A minibinder against the flagellar assembly factor FliW

A tryptophan on a beta strand marks our site on FliW, a flagellar assembly factor from Actinomycetota. Nearby lie an isoleucine, a valine and a phenylalanine, with acidic loops around them. The structures we follow are computed, and every change in binding is a prediction, not a measurement.

The target sequence, possibly one domain of the protein: MSRSTKVKFETTTVQFVRPLLGFNDDTFELAQHDADYPWFTLSVADADFPSFIVVDLAAAFTGLSLDIPDDIAADLNAQDIDDLLILGIVNVADGFTVNLAGPLVVNLIANTIAQVVQDTDLSTAAPLNGDN

The starting binder, 93 residues long: DDVDDSEEDDEKLSFRGLLKVILRKFKKNPKKTTNEKIRKLLKKLIKELEEILDSGGSNKFYEEGWNKIYKEVTDFEKKNGINLYLIFGKEDQ

A model of the two together, with the target as the first chain:
Amino acid sequence: MSRSTKVKFETTTVQFVRPLLGFNDDTFELAQHDADYPWFTLSVADADFPSFIVVDLAAAFTGLSLDIPDDIAADLNAQDIDDLLILGIVNVADGFTVNLAGPLVVNLIANTIAQVVQDTDLSTAAPLNGDN
Amino acid sequence: DDVDDSEEDDEKLSFRGLLKVILRKFKKNPKKTTNEKIRKLLKKLIKELEEILDSGGSNKFYEEGWNKIYKEVTDFEKKNGINLYLIFGKEDQ
Repeated sequence: MSRSTKVKFETTTVQFVRPLLGFNDDTFELAQHDADYPWFTLSVADADFPSFIVVDLAAAFTGLSLDIPDDIAADLNAQDIDDLLILGIVNVADGFTVNLAGPLVVNLIANTIAQVVQDTDLSTAAPLNGDN
Repeated sequence: DDVDDSEEDDEKLSFRGLLKVILRKFKKNPKKTTNEKIRKLLKKLIKELEEILDSGGSNKFYEEGWNKIYKEVTDFEKKNGINLYLIFGKEDQ
């Protein structure tokens, strides 16, 4: 049983194989620093700014189905979809929400990352807690 | 009938962890801004956030505590005609 697999406190440099919308930088650091899994930061590698808070969507939502096109998976050098880390960009400015329409897909073996826009009706600002 | 939803869902998100990430971002920003009103605001928000984290509680407690802090930020922004989006990660997506 490999549950509660803690992500070690570490920083990994990742390369965007498709541009992050709105930014020209291709090299970022993905770090878990002083925060409990499943929270990470994603920051430009040469500077502390900009910095995004991101969350592992597998921990945030059960049964979430996301589509990763084959050409993007190939660009990520993905050998197995189960090896990919799927992150959502978190917004805390108006409650705790996450962008499900533009998740970030990371291959930690190849150190590659891409934003994969979903062509479904997934929310760009989905609440992170149980509203029920 | 035993309703143990919360116990079986212990793997759910911890908003405490999220507040710790936010606290780290707040602590970086006071050293980078030259605006004294913004520095004073951030010092207050840091203290309030630390008090929330020290108290502990449910995810609902953390979210409600954050909502009060965020309201202080938006009130400050409206009064002073400024935008603190770099601190809170609100982006034009």

That tryptophan is the target's Trp39, and its neighbours are Ile53, Val92 and Phe96. The binder lays its first helix across them, while its fourth helix meets the target from Val92 to Phe96. Each step mutates the incumbent, our best binder so far.

We begin with L19F and R24T. The binder's Leu19 grazes target Phe96, while Arg24 hydrogen-bonds to target His33 and forms a salt bridge with Asp34. Predicted binding holds level, and the incumbent stays. In a shifted pose, Phe19 packs against Phe96 and Thr24 still touches His33, so added packing may offset the lost polar bonds.

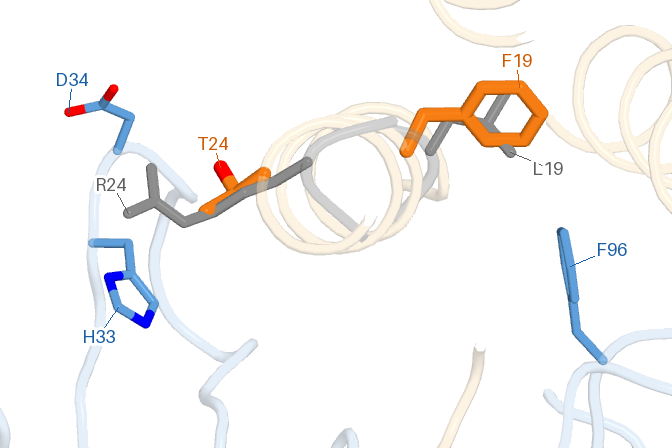
R24T and L19F near target His33, Asp34 and Phe96, with old side chains gray, new ones orange and target residues blue. In every panel, a dashed line is a polar contact in that particular model; the text counts only contacts that most of the models share.

Next come G17K and L18Y. Gly17 brushes the target's Asp36 and Trp39, and Leu18 sits among Trp39, Ile53, Val92 and Phe96. The result is a large predicted loss. Lys17 bonds to the target backbone and Tyr18 reaches Val90, but the binder shifts, and its Ile22 and Phe88 leave Val92. The added bulk probably disturbs the fit.

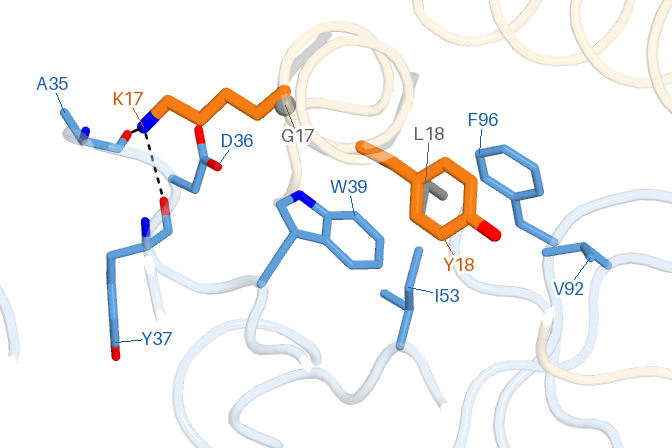
L18Y and G17K with target Asp36, Trp39, Ile53, Val92 and Phe96.

Now take F15H and K90Q. Phe15 lies against target Trp39, Phe96 and Leu128, whereas Lys90 has no steady partner. The prediction hardly moves, and we keep the incumbent. His15 trades Trp39 and Leu128 for Asn129, while Gln90 touches target Phe52 and bonds to the backbone of Val90. Histidine's flat ring may partly stand in for phenylalanine, or the glutamine may compensate.

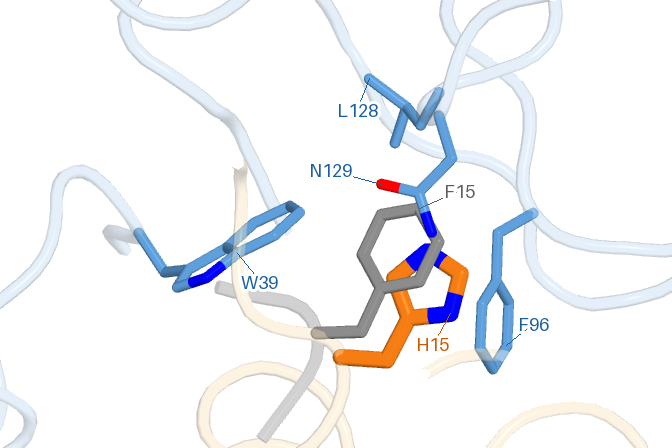
F15H with target Trp39, Phe96, Leu128 and Asn129.

The following step pairs L13V with I22F. Leu13, in a binder loop, touches target Pro38, Trp39, Ala60 and Leu128; Ile22 touches Val92. Again predicted binding is about unchanged, so neither mutation is kept. Val13 exchanges Leu128 for Ala59. Phe22 reaches Ile53 just as the binder's Val21 and Lys25 leave it, which looks like an even trade.

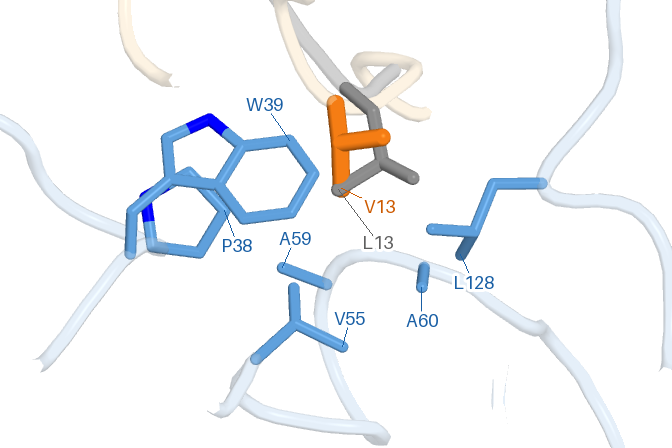
L13V with target Pro38, Trp39, Ala59, Ala60 and Leu128.

Consider L13V with L18T, changing the leucine beside target Pro38 and the one between Trp39, Ile53, Val92 and Phe96. This brings a large predicted loss, and the binder cannot be placed reliably. Since Val13 was just tolerated, suspicion falls on threonine, which is small and brings a hydroxyl to an oily patch.

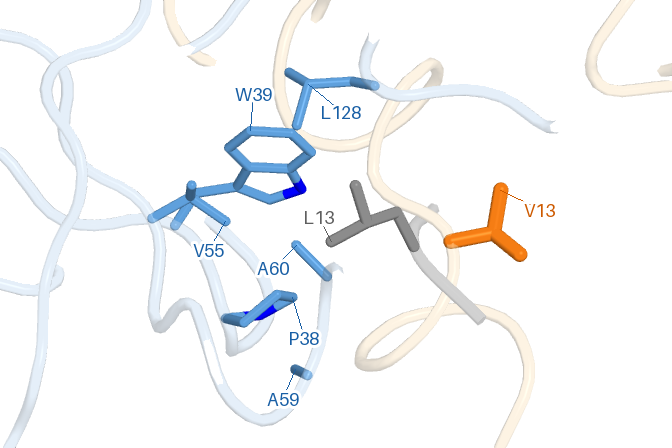
L13V laid onto the incumbent's pose, near target Pro38, Trp39 and Ala60.

We turn to K28N and W66Y. Lys28 only skims target Asp48, but Trp66 rests on Val92 and Phe96 and hydrogen-bonds to the Val92 backbone. The predicted loss is large, with no dependable pose to inspect. Tyrosine probably cannot match both the breadth of the indole ring and the placement of its NH, though Asn28 may contribute.

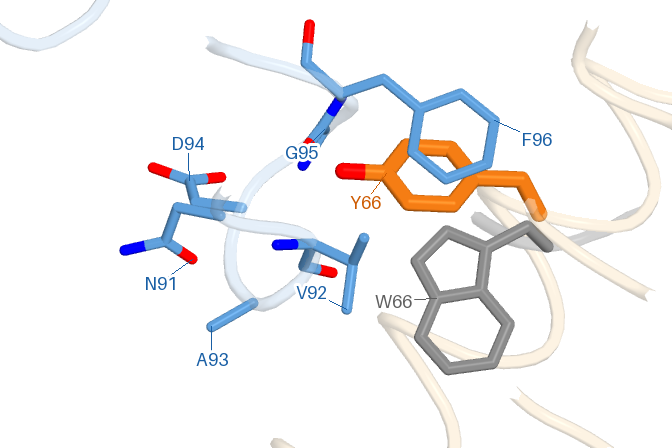
W66Y laid onto the incumbent's pose, near target Val92 and Phe96.

Then we have L13V with K28H, altering the leucine on target Pro38, Trp39, Ala60 and Leu128, and the lysine near Asp48. The pair gives a predicted gain and becomes the incumbent. Val13 keeps all but Leu128, and His28 has no steady contact. Elsewhere, binder Glu63 gains target Gly95, and binder Phe88 moves from Val92 to Phe52. These contacts do not clearly explain the gain.

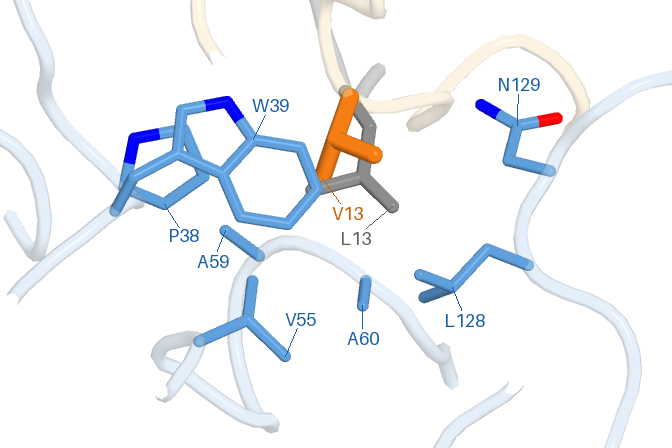
L13V with target Pro38, Trp39, Ala60 and Leu128.

On this background come D10N and L18F. Asp10 has no regular target partner, while Leu18 occupies the patch of Trp39, Ile53, Val92 and Phe96. A predicted loss follows. Asn10 stays free and Phe18 touches the same four residues, but the binder's Glu63 and Asn67 lose hydrogen bonds to the target backbone at Phe96 and Gly95. Perhaps the ring nudges the fourth helix away.

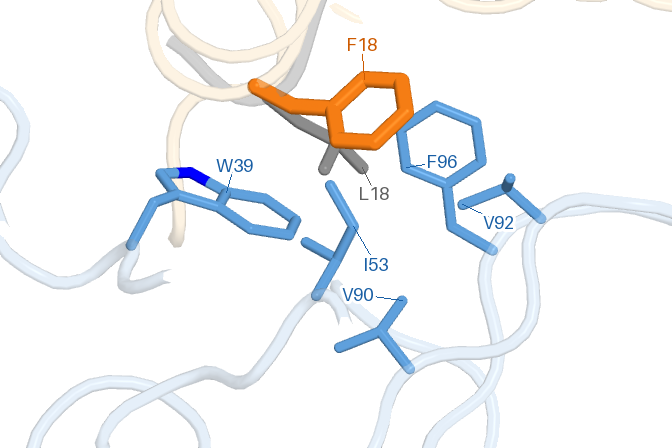
L18F with target Trp39, Ile53, Val92 and Phe96.

Now for L18I and K20N. Leu18 has those same four partners, and Lys20 lightly touches target Asp36. Here we get a predicted gain, and both mutations carry forward. Ile18 keeps Trp39, Ile53 and Phe96 but releases Val92, while Asn20 remains marginal. Isoleucine is as large and oily as leucine but branches nearer the backbone, a shape that may suit this patch.

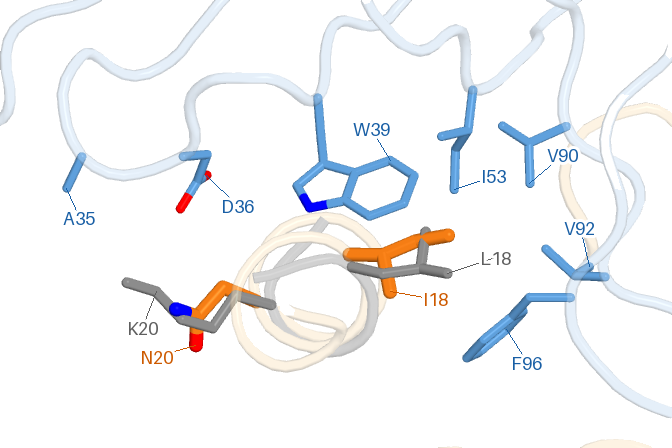
L18I and K20N with target Asp36, Trp39, Ile53, Val92 and Phe96.

The next step combines I18L with S55K. Ile18 contacts target Trp39, Ile53 and Phe96, and Ser55 makes no lasting contact. The outcome is a predicted loss, although Leu18 regains Val92. Because Lys55 stays clear of the target and Asn20 is still present, this supports a preference for isoleucine at 18, short of proving it.

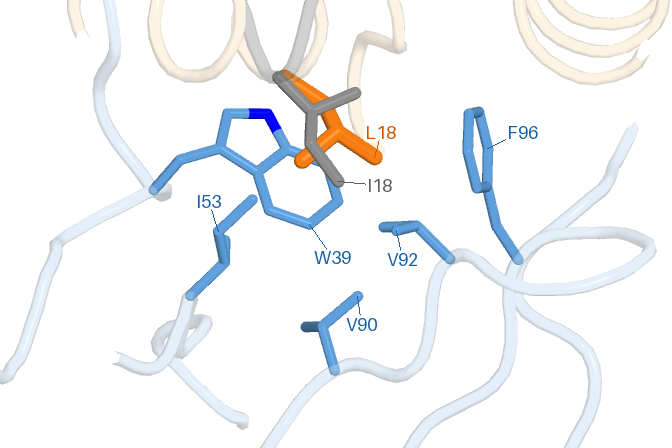
I18L with target Trp39, Ile53, Val92 and Phe96.

Take V21I and E63K. Val21 touches target Asp36 and Ile53; Glu63 lies against Gly95 and Phe96, bonding to the latter's backbone. Predicted binding stays much the same, as does the incumbent. Ile21 spreads over Ala35, Trp39, Thr41 and Ile53, while Lys63 retains only Gly95. The two effects may cancel.

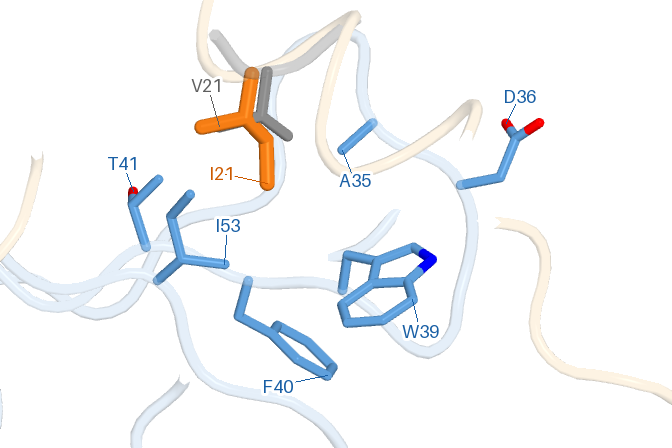
V21I with target Ala35, Trp39, Thr41 and Ile53.

We move to F15R and G17Q. Phe15 now touches target Trp39, Phe96, Leu128 and Asn129, and Gly17 sits close to Asp36 and Trp39. We see a large predicted loss. Arg15 bonds to the Leu128 backbone but leaves Trp39, where Gln17 now packs. The pose shifts, breaking the backbone hydrogen bond from binder Ser14 to Trp39. Either charge at 15 or crowding at 17 could be responsible.

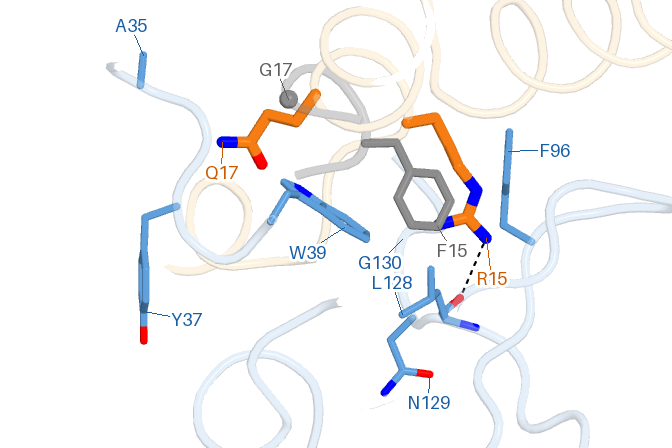
F15R and G17Q with target Trp39, Phe96, Leu128 and Asn129.

With G17H and N59Y, we change two light contacts: Gly17 near target Asp36 and Trp39, and Asn59 near Asn129. A large predicted loss results, and no convincing pose emerges. Three different replacements of Gly17 have now accompanied large losses, suggesting little room for a side chain, although each came with another mutation.

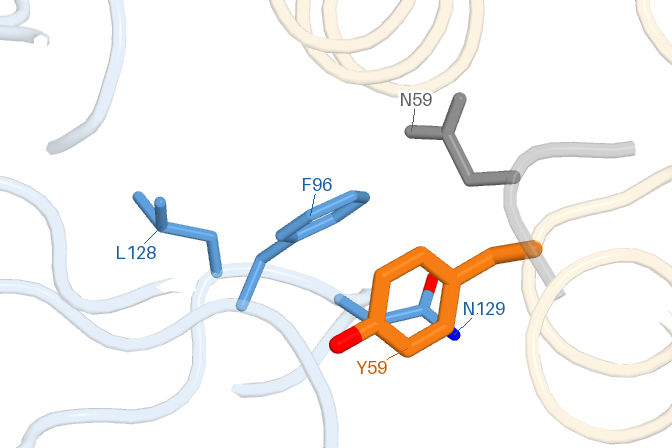
N59Y laid onto the incumbent's pose, near target Phe96, Leu128 and Asn129.

Y85R and I87F take us to the binder's tail, where Tyr85 rests on target Asp48 and Phe49, and Ile87 grazes Val92. Together they give a predicted loss. Arg85 keeps only Phe49, despite a charge that might suit Asp48. Phe87 makes just glancing contacts, and binder Phe88 loses target Thr41. The tail probably sits less snugly.

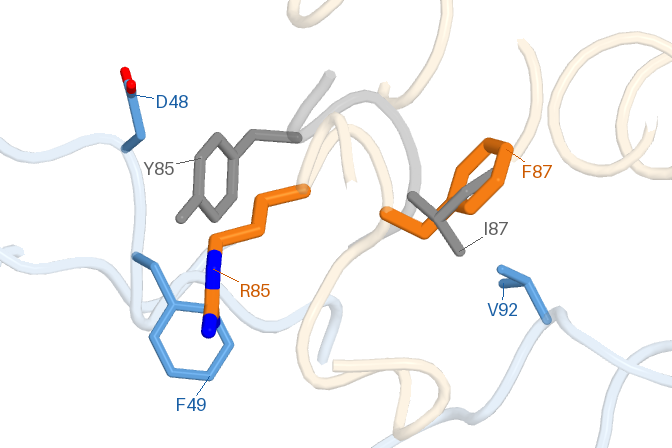
Y85R and I87F with target Asp48, Phe49 and Val92.

Next, F15I and Y85D replace the ring on target Trp39, Phe96, Leu128 and Asn129, and the ring on Asp48 and Phe49. The predicted loss is large, and the pose is too uncertain to read. Isoleucine lacks a flat aromatic face, and Asp85 would put negative charge beside Asp48; either could hurt.

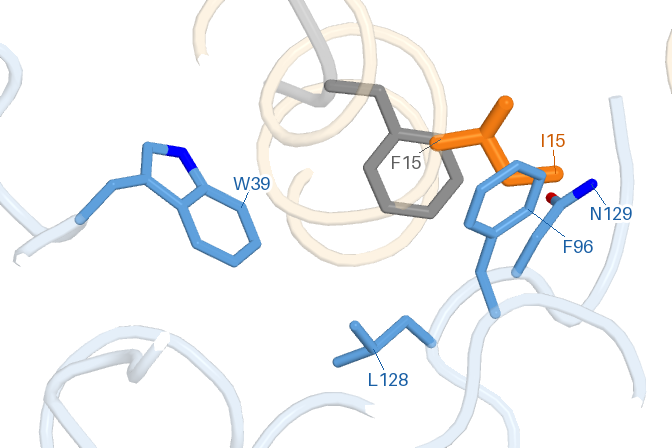
F15I with target Trp39, Phe96, Leu128 and Asn129.

Now consider R24L and K31D. In the incumbent, Arg24 touches target Phe9 and His33 and forms a salt bridge with Asp36, while Lys31 forms one with Asp48. This produces a large predicted loss, without a trustworthy pose. Threonine was tolerated at 24 in an earlier background, so reversing the charge beside Asp48, or removing both bridges together, is the likelier cause.

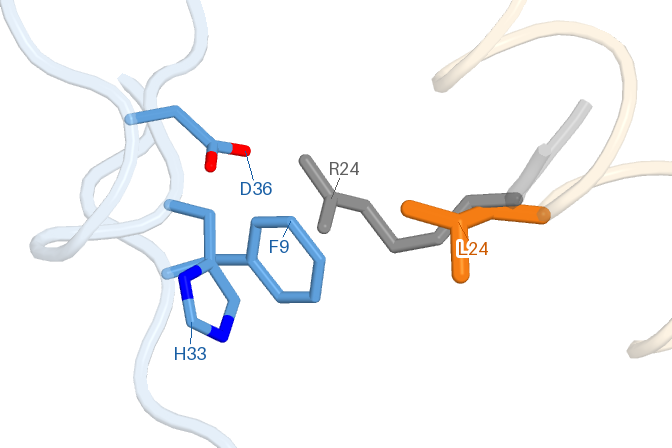
R24L laid onto the incumbent's pose, near target Phe9, His33 and Asp36.

Then come F15I and E91I. Phe15 has its four partners, including target Trp39 and Phe96, and Glu91 leans on target Phe49. The prediction is a large loss. The pose shifts, neither isoleucine holds a steady contact, and binder Asn67 loses its bond to target Gly95. With two large losses sharing F15I, oiliness alone seems insufficient at 15.

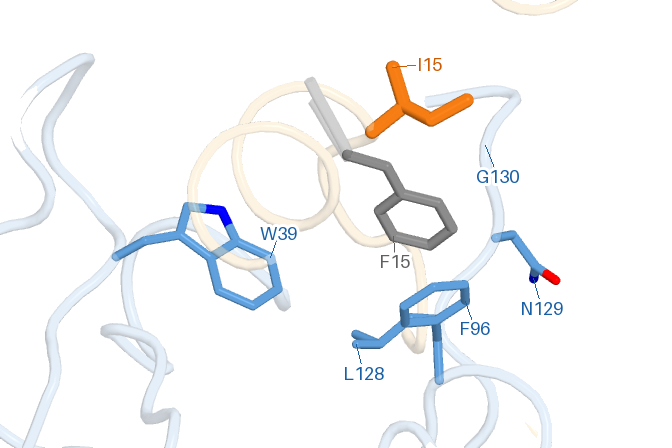
F15I with target Trp39, Phe96, Leu128 and Asn129.

The best design overall carries L13V, L18I, K20N and K28H. It shows a predicted gain over the start, and its interface is modelled with confidence.

Its sequence: DDVDDSEEDDEKVSFRGILNVILRKFKHNPKKTTNEKIRKLLKKLIKELEEILDSGGSNKFYEEGWNKIYKEVTDFEKKNGINLYLIFGKEDQ

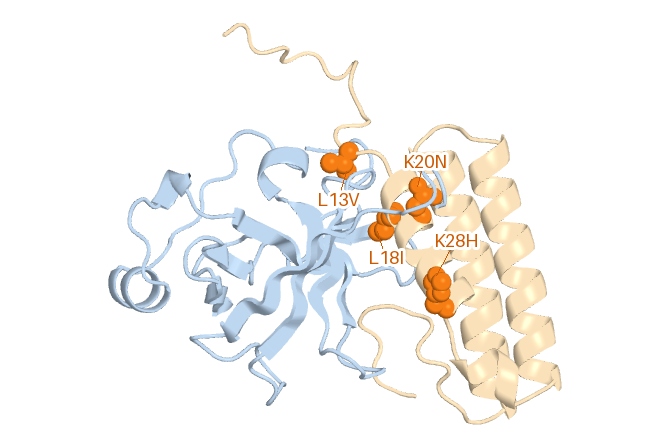
The final complex, with the target pale blue, the binder pale orange and side chains that differ from the start as orange spheres.

So what does FliW want? Bearing in mind that every mutation came with a partner, the predictions favor a close fit around the target's Trp39, Ile53 and Phe96. On the binder, that means a flat ring at 15, with phenylalanine the safest choice, glycine at 17, and a medium aliphatic side chain at 18, preferably isoleucine. Valine serves at 13, beside the Ser14 backbone bond to Trp39.

Around that core, the predictions favor keeping the binder's Trp66 against target Val92 and Phe96, with Glu63 and Asn67 bonding to the nearby backbone. In the tail, Tyr85 covers target Phe49, and Phe88 lies on the strand from Ser51 to Ile53. The binder's Arg24 and Lys31 answer the acidic Asp36 and Asp48.

The predictions argue against side chains at 17, aromatic or polar residues at 18, isoleucine or arginine at 15, a smaller ring at 66, and negative charge facing Asp48. At this site, extra contacts seem to count for little if they unseat the rest of the binder.